# Designing a minibinder against a bacterial sulfurtransferase

An arginine projects from a helix at this binding site, offering a positive tip for salt bridges and a long stem to pack against. It belongs to the target, a sulfurtransferase from a Gammaproteobacteria bacterium. All structures and binding effects here come from computation rather than measurement.

Target sequence: MSASSTFTEDGFLRCPQSWSSDLAQEVATTLEIELTDEHWQVIRGVRSFYMRTGKSLSMRPLIRVVRNEVDANLGSSLQLARLFGHRTSRNVAMISGLPKPSDCI

Starting binder, 85 residues: DIEKLRKYAREFIYIIKILEELGEKSGSRLFKKVIDQFQEQFDEIINKIIEAIETGDEEAFEELLKDLEELLEDALEFLQYVKQQ

That arginine is target Arg60. Nearby on the target lie Arg64, a helical patch formed by Ser77, Leu78 and Ala81, and loops bearing His86, Asp103 and Ile105. The binder meets this surface with helices 2 and 3.

Each trial makes replacements in the template, the best binder so far, and is compared with it. Replacements are carried forward only when they improve the prediction.

## Trial 1: Gln37→Met, Glu44→Lys, Glu77→Asp, Lys83→Glu

Predicted affinity falls sharply. In the template, Gln37 hydrogen-bonds to target Thr88 and the His86 backbone, Glu44 rests against target Ile105, and Glu77 pairs with target Arg67. Binder Lys83 has no stable contact. The variant cannot be placed reliably, so the responsible replacement is unclear.

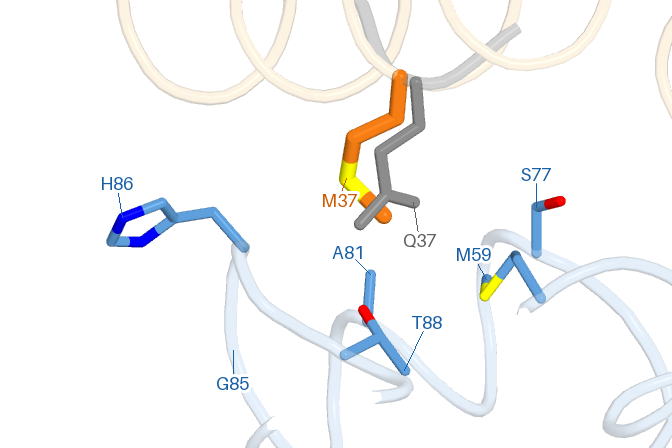
Gln37→Met laid onto the template's pose near target His86 and Thr88, with the old side chain gray, the new one orange and target residues blue. Only one of the repeated predictions is pictured each time, with dashes for its possible hydrogen bonds; the description keeps to bonds found in a majority of the models.

## Trial 2: Glu70→Arg, Asp74→Glu

This pair comes out far behind in the prediction. On binder helix 3, Glu70 forms a salt bridge with target Arg64, while Asp74 pairs with target Arg60 and hydrogen-bonds to the side chain and backbone of Ser77. No dependable pose emerges. Arg70 would face a like charge, and the longer Glu74 may overshoot its partners.

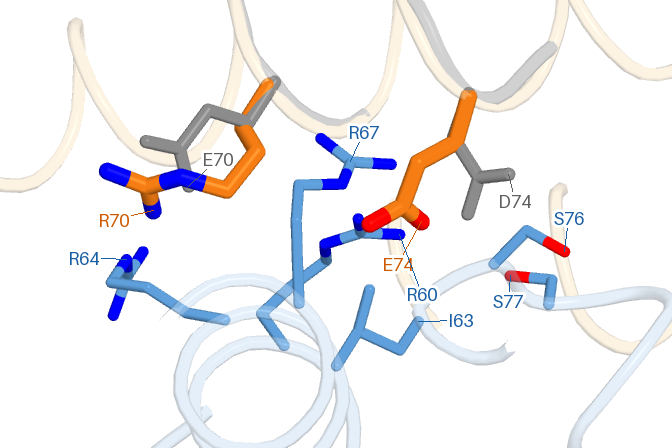
Asp74→Glu and Glu70→Arg on the template's pose, with target Arg60, Arg64 and Ser77.

## Trial 3: Lys33→Asn, Gln37→Met

Predicted affinity rises. On binder helix 2, Asn33 settles against target His86, which Lys33 only grazed. Met37 trades glutamine's hydrogen bonds for packing against target Met59, Ser77, Ala81 and His86, although binder Val34 loses target Ser77 and binder Glu44 loses target Ile105.

A flexible, nonpolar side chain plausibly suits this partly hydrophobic hollow, but either replacement could supply the gain. Both enter the template. Methionine also appeared in trial 1, a reminder that a group's result is no verdict on each member.

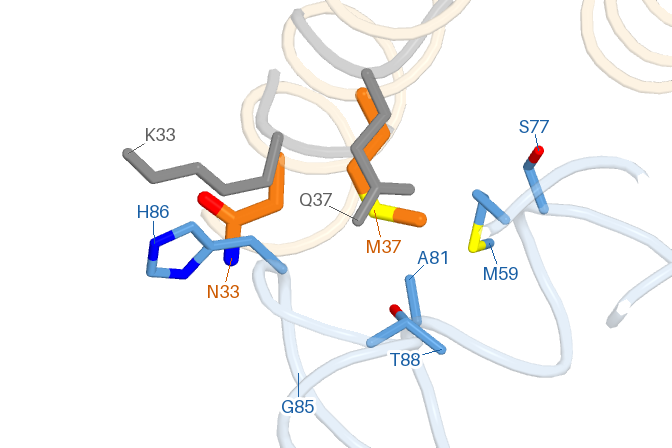
Gln37→Met and Lys33→Asn beside target Met59, Ala81 and His86.

## Trial 4: Met37→Arg, Lys66→Phe, Glu70→Gln, Tyr81→Glu

The set is predicted to be severely damaging, and its placement is uncertain. Arg37 would bring charge into methionine's hollow, as Glu81 would where the binder's tyrosine covered target Leu78. Gln70 cannot keep the salt bridge to target Arg64. Removing binder Lys66 from beside that arginine does not rescue the combination.

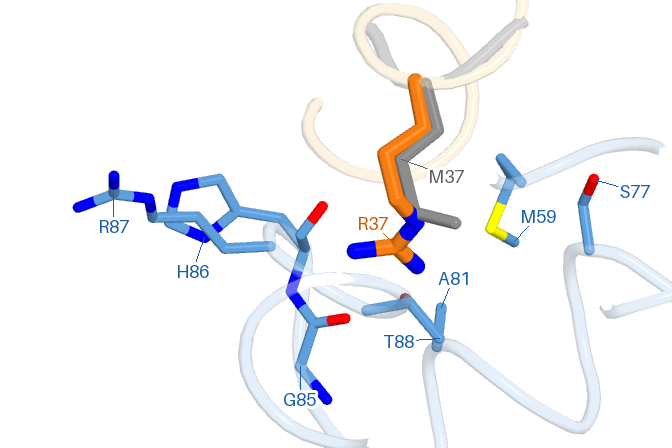
Met37→Arg on the template's pose, near target Met59, Ala81 and His86.

## Trial 5: Asp67→Ser, Leu71→Val

Predicted affinity drops steeply. Both original helix 3 residues lie against target Arg60, and Asp67 also pairs with target Arg64. The new pose is unreliable, but smaller, uncharged side chains would plausibly give up both packing and electrostatic attraction.

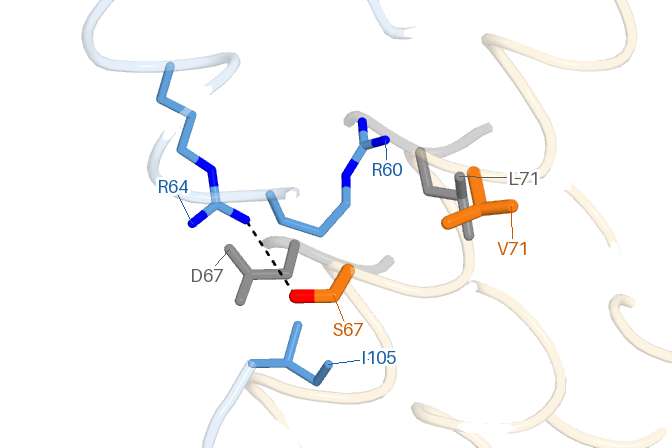
Asp67→Ser and Leu71→Val near target Arg60 and Arg64.

## Trial 6: Phe42→Tyr, Leu71→Gly

The variant lands well behind in the prediction. Binder position 42 has no stable target contact with either ring. Gly71 hardly reaches target Arg60, where leucine packed. Binder Glu70 also loses a backbone hydrogen bond to that arginine, and binder Asp74 loses packing against it and target Ser76. Leucine probably supports this whole cluster, though glycine may also loosen the helix and Tyr42 could disturb the fold.

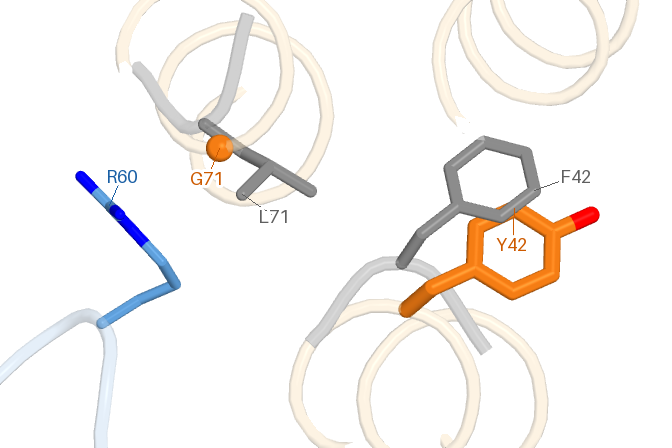
Leu71→Gly and Phe42→Tyr, with target Arg60.

## Trial 7: Lys66→Val, Asp67→Asn, Glu70→Lys, Asp74→Gln

A large fall in predicted affinity follows, with no trustworthy pose. Val66 removes a positive charge near target Arg64, but Lys70 adds one, and the acids that paired with target Arg60 and Arg64 are gone. Amides can hydrogen-bond, yet they lack the charge that likely draws helix 3 to this surface.

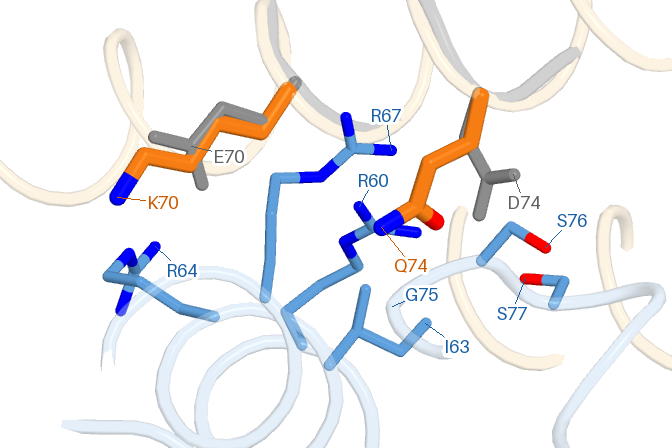
Asp74→Gln and Glu70→Lys on the template's pose, facing target Arg60, Arg64 and Ser77.

## Trial 8: Val34→Thr, Glu44→Asp, Asp74→Ala, Phe78→Asn

Together these are predicted to be highly damaging. Binder Val34 and Phe78 both packed against target Leu78, and both become polar. Ala74 cannot make aspartate's bonds to target Arg60 and Ser77, while Asp44 keeps a negative charge at a position near target Asp103. Without a credible pose, these explanations remain inferences.

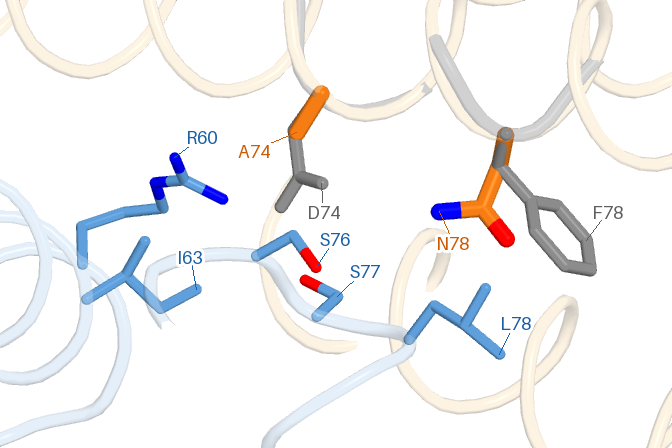
Asp74→Ala and Phe78→Asn on the template's pose, near target Arg60, Ser77 and Leu78.

## Trial 9: Val34→Ile, Lys48→Ile

Predicted affinity falls a long way. Despite being larger than valine, Ile34 only brushes target Leu78, and binder Leu30 loses its packing against target Leu78, Ala81 and Arg82. Ile48 reaches target Cys104, where lysine had no stable contact, and binder Glu70 gains a salt bridge to target Arg60. These gains apparently do not compensate.

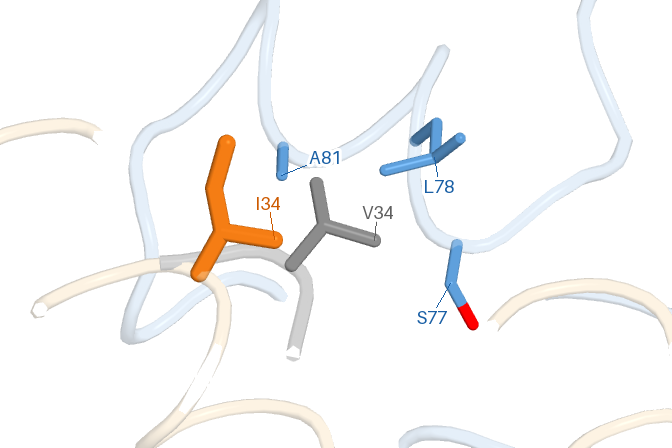
Val34→Ile beside target Ser77, Leu78 and Ala81.

## Trial 10: Val34→Ile, Leu64→Val, Glu77→Tyr, Tyr81→Phe

In the prediction, this variant is far behind. Ile34 keeps contact with target Leu78. Tyr77 exchanges a salt bridge to target Arg67 for packing on that leucine, while Phe81 loses touch with it. Binder position 64 stays off the interface.

Again binder Glu70 gains target Arg60 while binder Leu30 loses its packing. Ile34 is common to both trials, suggesting that its extra bulk displaces this end of helix 2.

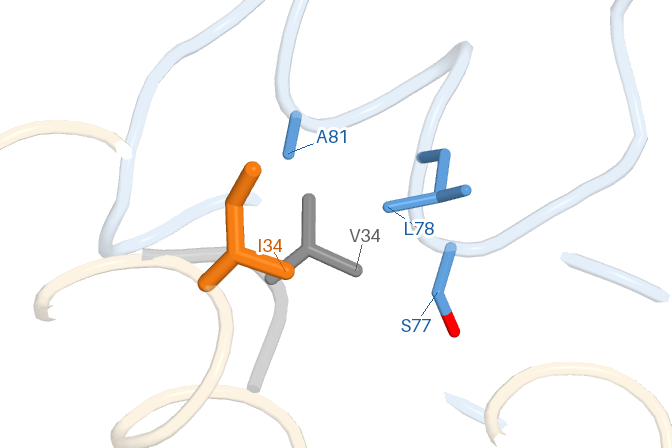
Val34→Ile with target Ser77, Leu78 and Ala81.

## Trial 11: Glu21→Lys, Glu40→Gln, Glu44→Leu, Lys66→Gln

This combination comes out ahead in the prediction. Leu44 packs against target Asp103, where glutamate brought a like charge. Gln66 similarly removes a positive charge beside target Arg64, which it just skims. Gln40 gains packing on target Ile105, and position 21, on binder helix 1, stays off the interface. Binder Met37 loses target Met59 and Ser77.

Relief of charge repulsion is a plausible explanation, although no replacement is tested alone. All four join the template.

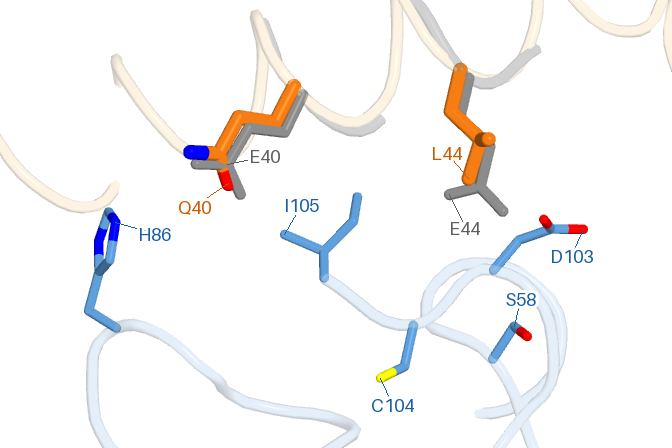
Glu44→Leu and Glu40→Gln near target Asp103 and Ile105.

## Trial 12: Met37→Thr, Gln41→Ser, Asp67→Glu, Phe78→Val

Predicted affinity declines steeply, and the pose is doubtful. Binder Gln41 packed against target Met59 and Arg60 and hydrogen-bonded to Arg60 and Ser77, a span serine is probably too short to cover. Thr37 and Val78 offer less surface to target Ala81 and Leu78, respectively. Glu67 keeps the charge facing target Arg64 but changes its reach.

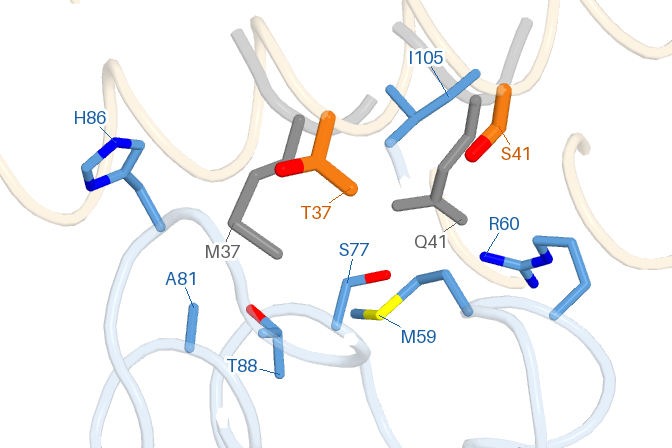
Gln41→Ser and Met37→Thr near target Met59, Arg60, Ala81 and His86.

## Trial 13: Leu30→Lys, Asp67→Ile, Leu71→Arg, Glu77→Lys

The prediction puts this set far behind, with no reliable placement. Lys30 and Arg71 add positive charge where leucines packed against target Arg82 and Arg60, respectively, so repulsion is likely. Ile67 forfeits the salt bridge to target Arg64. Binder Glu77 has no stable contact to lose in this template.

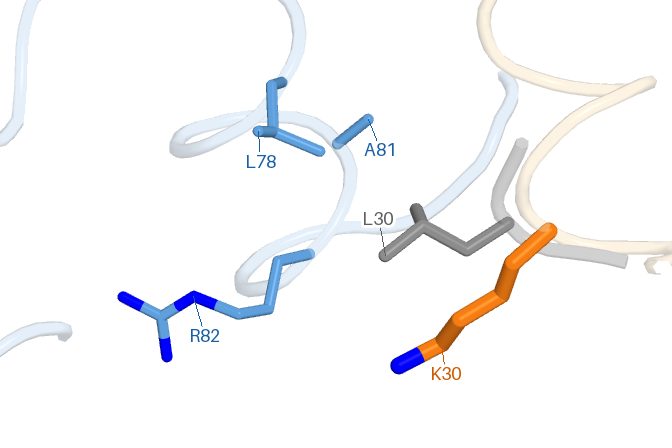
Leu30→Lys on the template's pose, beside target Leu78, Ala81 and Arg82.

## Trial 14: Gln40→Met, Gln41→Leu, Glu70→Asp, Asp74→Met

These replacements are predicted to be very damaging. Leu41 and Met74 cannot supply the original side-chain hydrogen bonds to target Arg60 and Ser77. Asp70 shortens the reach toward target Arg64, and Met40 changes the residue against target Ile105. The pose is uncertain, but nonpolar bulk seems a poor substitute for the polar network.

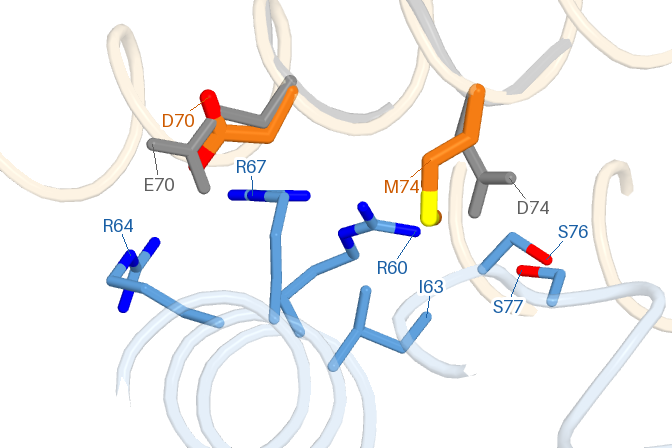
Asp74→Met and Glu70→Asp on the template's pose, with target Arg60, Arg64 and Ser77.

## Trial 15: Met37→Gln, Lys48→Leu

Predicted affinity falls substantially. Gln37 hydrogen-bonds to target Thr88 and the Gly85 and His86 backbone, and still packs on His86, but gives up Ala81. Leu48 loses the salt bridge that lysine makes with target Asp103 in this template, and binder Asp74 slips off target Ser76. Either replacement may be responsible, and added hydrogen bonds evidently do not guarantee a better prediction.

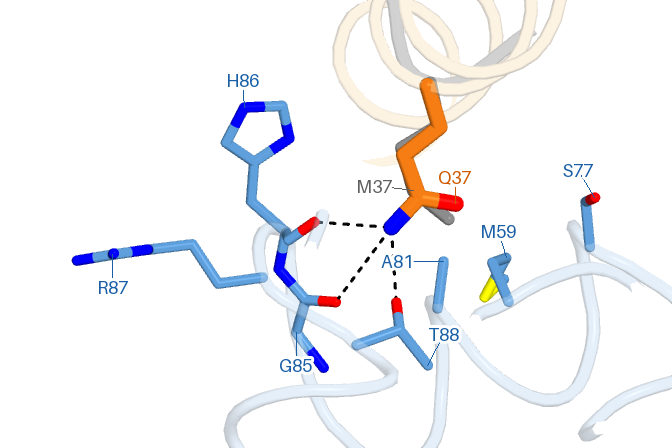
Met37→Gln near target Ala81, Gly85, His86 and Thr88.

## Trial 16: Asp36→Glu, Phe78→His

The pair finishes far behind in the prediction. Binder His78 still packs against target Leu78, Glu36 loses only a glancing contact with target His86, and binder Ile45 leaves target Arg60. These modest changes do not readily explain so large a fall, though histidine's polar ring may suit the leucine less well.

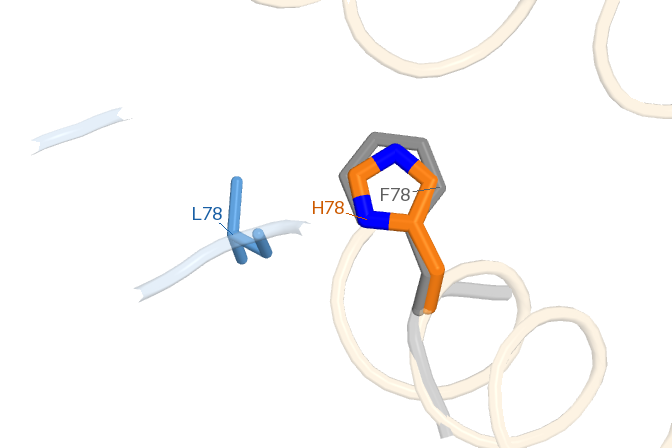
Phe78→His beside target Leu78.

## Trial 17: Leu30→Val, Gln41→Ile, Phe78→Leu, Tyr81→Leu

Predicted affinity is much lower, and no convincing pose is found. Binder positions 30, 78 and 81 all packed against target Leu78, and each shrinks, so nonpolar character alone may be insufficient. Ile41 also lacks the amide that hydrogen-bonded to target Arg60 and Ser77.

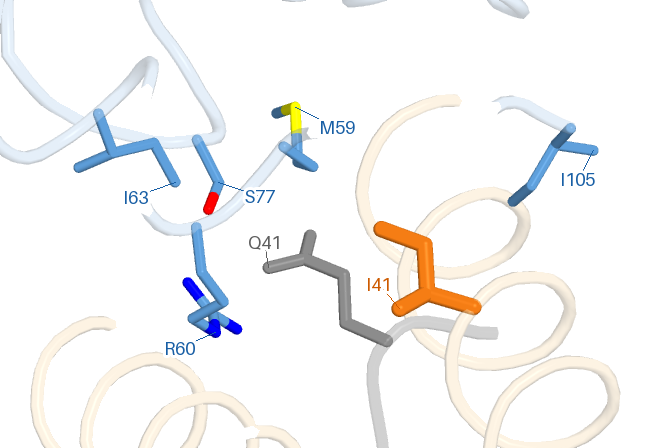
Gln41→Ile near target Met59, Arg60 and Ser77.

## Trial 18: Ile45→Met, Asp74→Ser, Phe78→Val, Tyr81→Phe

The variant trails by a wide margin in the prediction. Ser74 cannot form aspartate's salt bridge to target Arg60, and Met45 reshapes a side chain that packed there. Val78 and Phe81 trim the binder's cover over target Leu78. The pose is too uncertain to separate these effects.

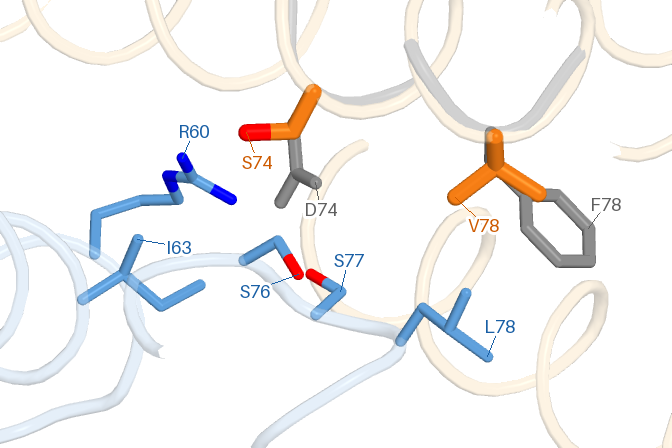
Asp74→Ser and Phe78→Val on the template's pose, near target Arg60, Ser77 and Leu78.

## The resulting design

The best design is the template from trial 11, carrying Glu21→Lys, Lys33→Asn, Gln37→Met, Glu40→Gln, Glu44→Leu and Lys66→Gln. Its predicted affinity is far above the starting binder's, and its interface is modelled with confidence.

Final binder: DIEKLRKYAREFIYIIKILEKLGEKSGSRLFKNVIDMFQQQFDLIINKIIEAIETGDEEAFEELLQDLEELLEDALEFLQYVKQQ

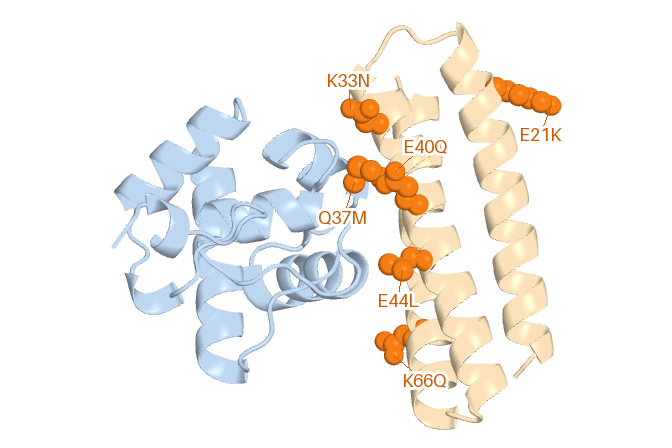
The final complex, with the target pale blue, the binder pale orange and side chains that differ from the start as orange spheres.

## What this target wants from a binder

Because every trial combines replacements, preferences at single positions are inferences. Around target Arg60, Arg64 and Ser77, the predictions favor acids at binder positions 67, 70 and 74, the hydrogen-bonding amide of Gln41, and packing from Ile45 and Leu71. Every variant that replaces Asp74, even with glutamate, falls far behind.

Around target Leu78, they favor closely fitted hydrophobic side chains: binder Leu30, a compact Val34, and the rings of Phe78 and Tyr81. Near target Ala81 and His86, they favor binder Met37 together with Asn33. Toward target Asp103 and Ile105, they favor neutral Gln40 and Leu44 on the binder, with Lys48 supplying an opposite charge.

The predictions disfavor positive charge facing the target's arginines, including at binder position 66, and negative charge beside target Asp103. They also disfavor extra bulk at binder position 34, small side chains at 71, and smaller or more polar cover over target Leu78.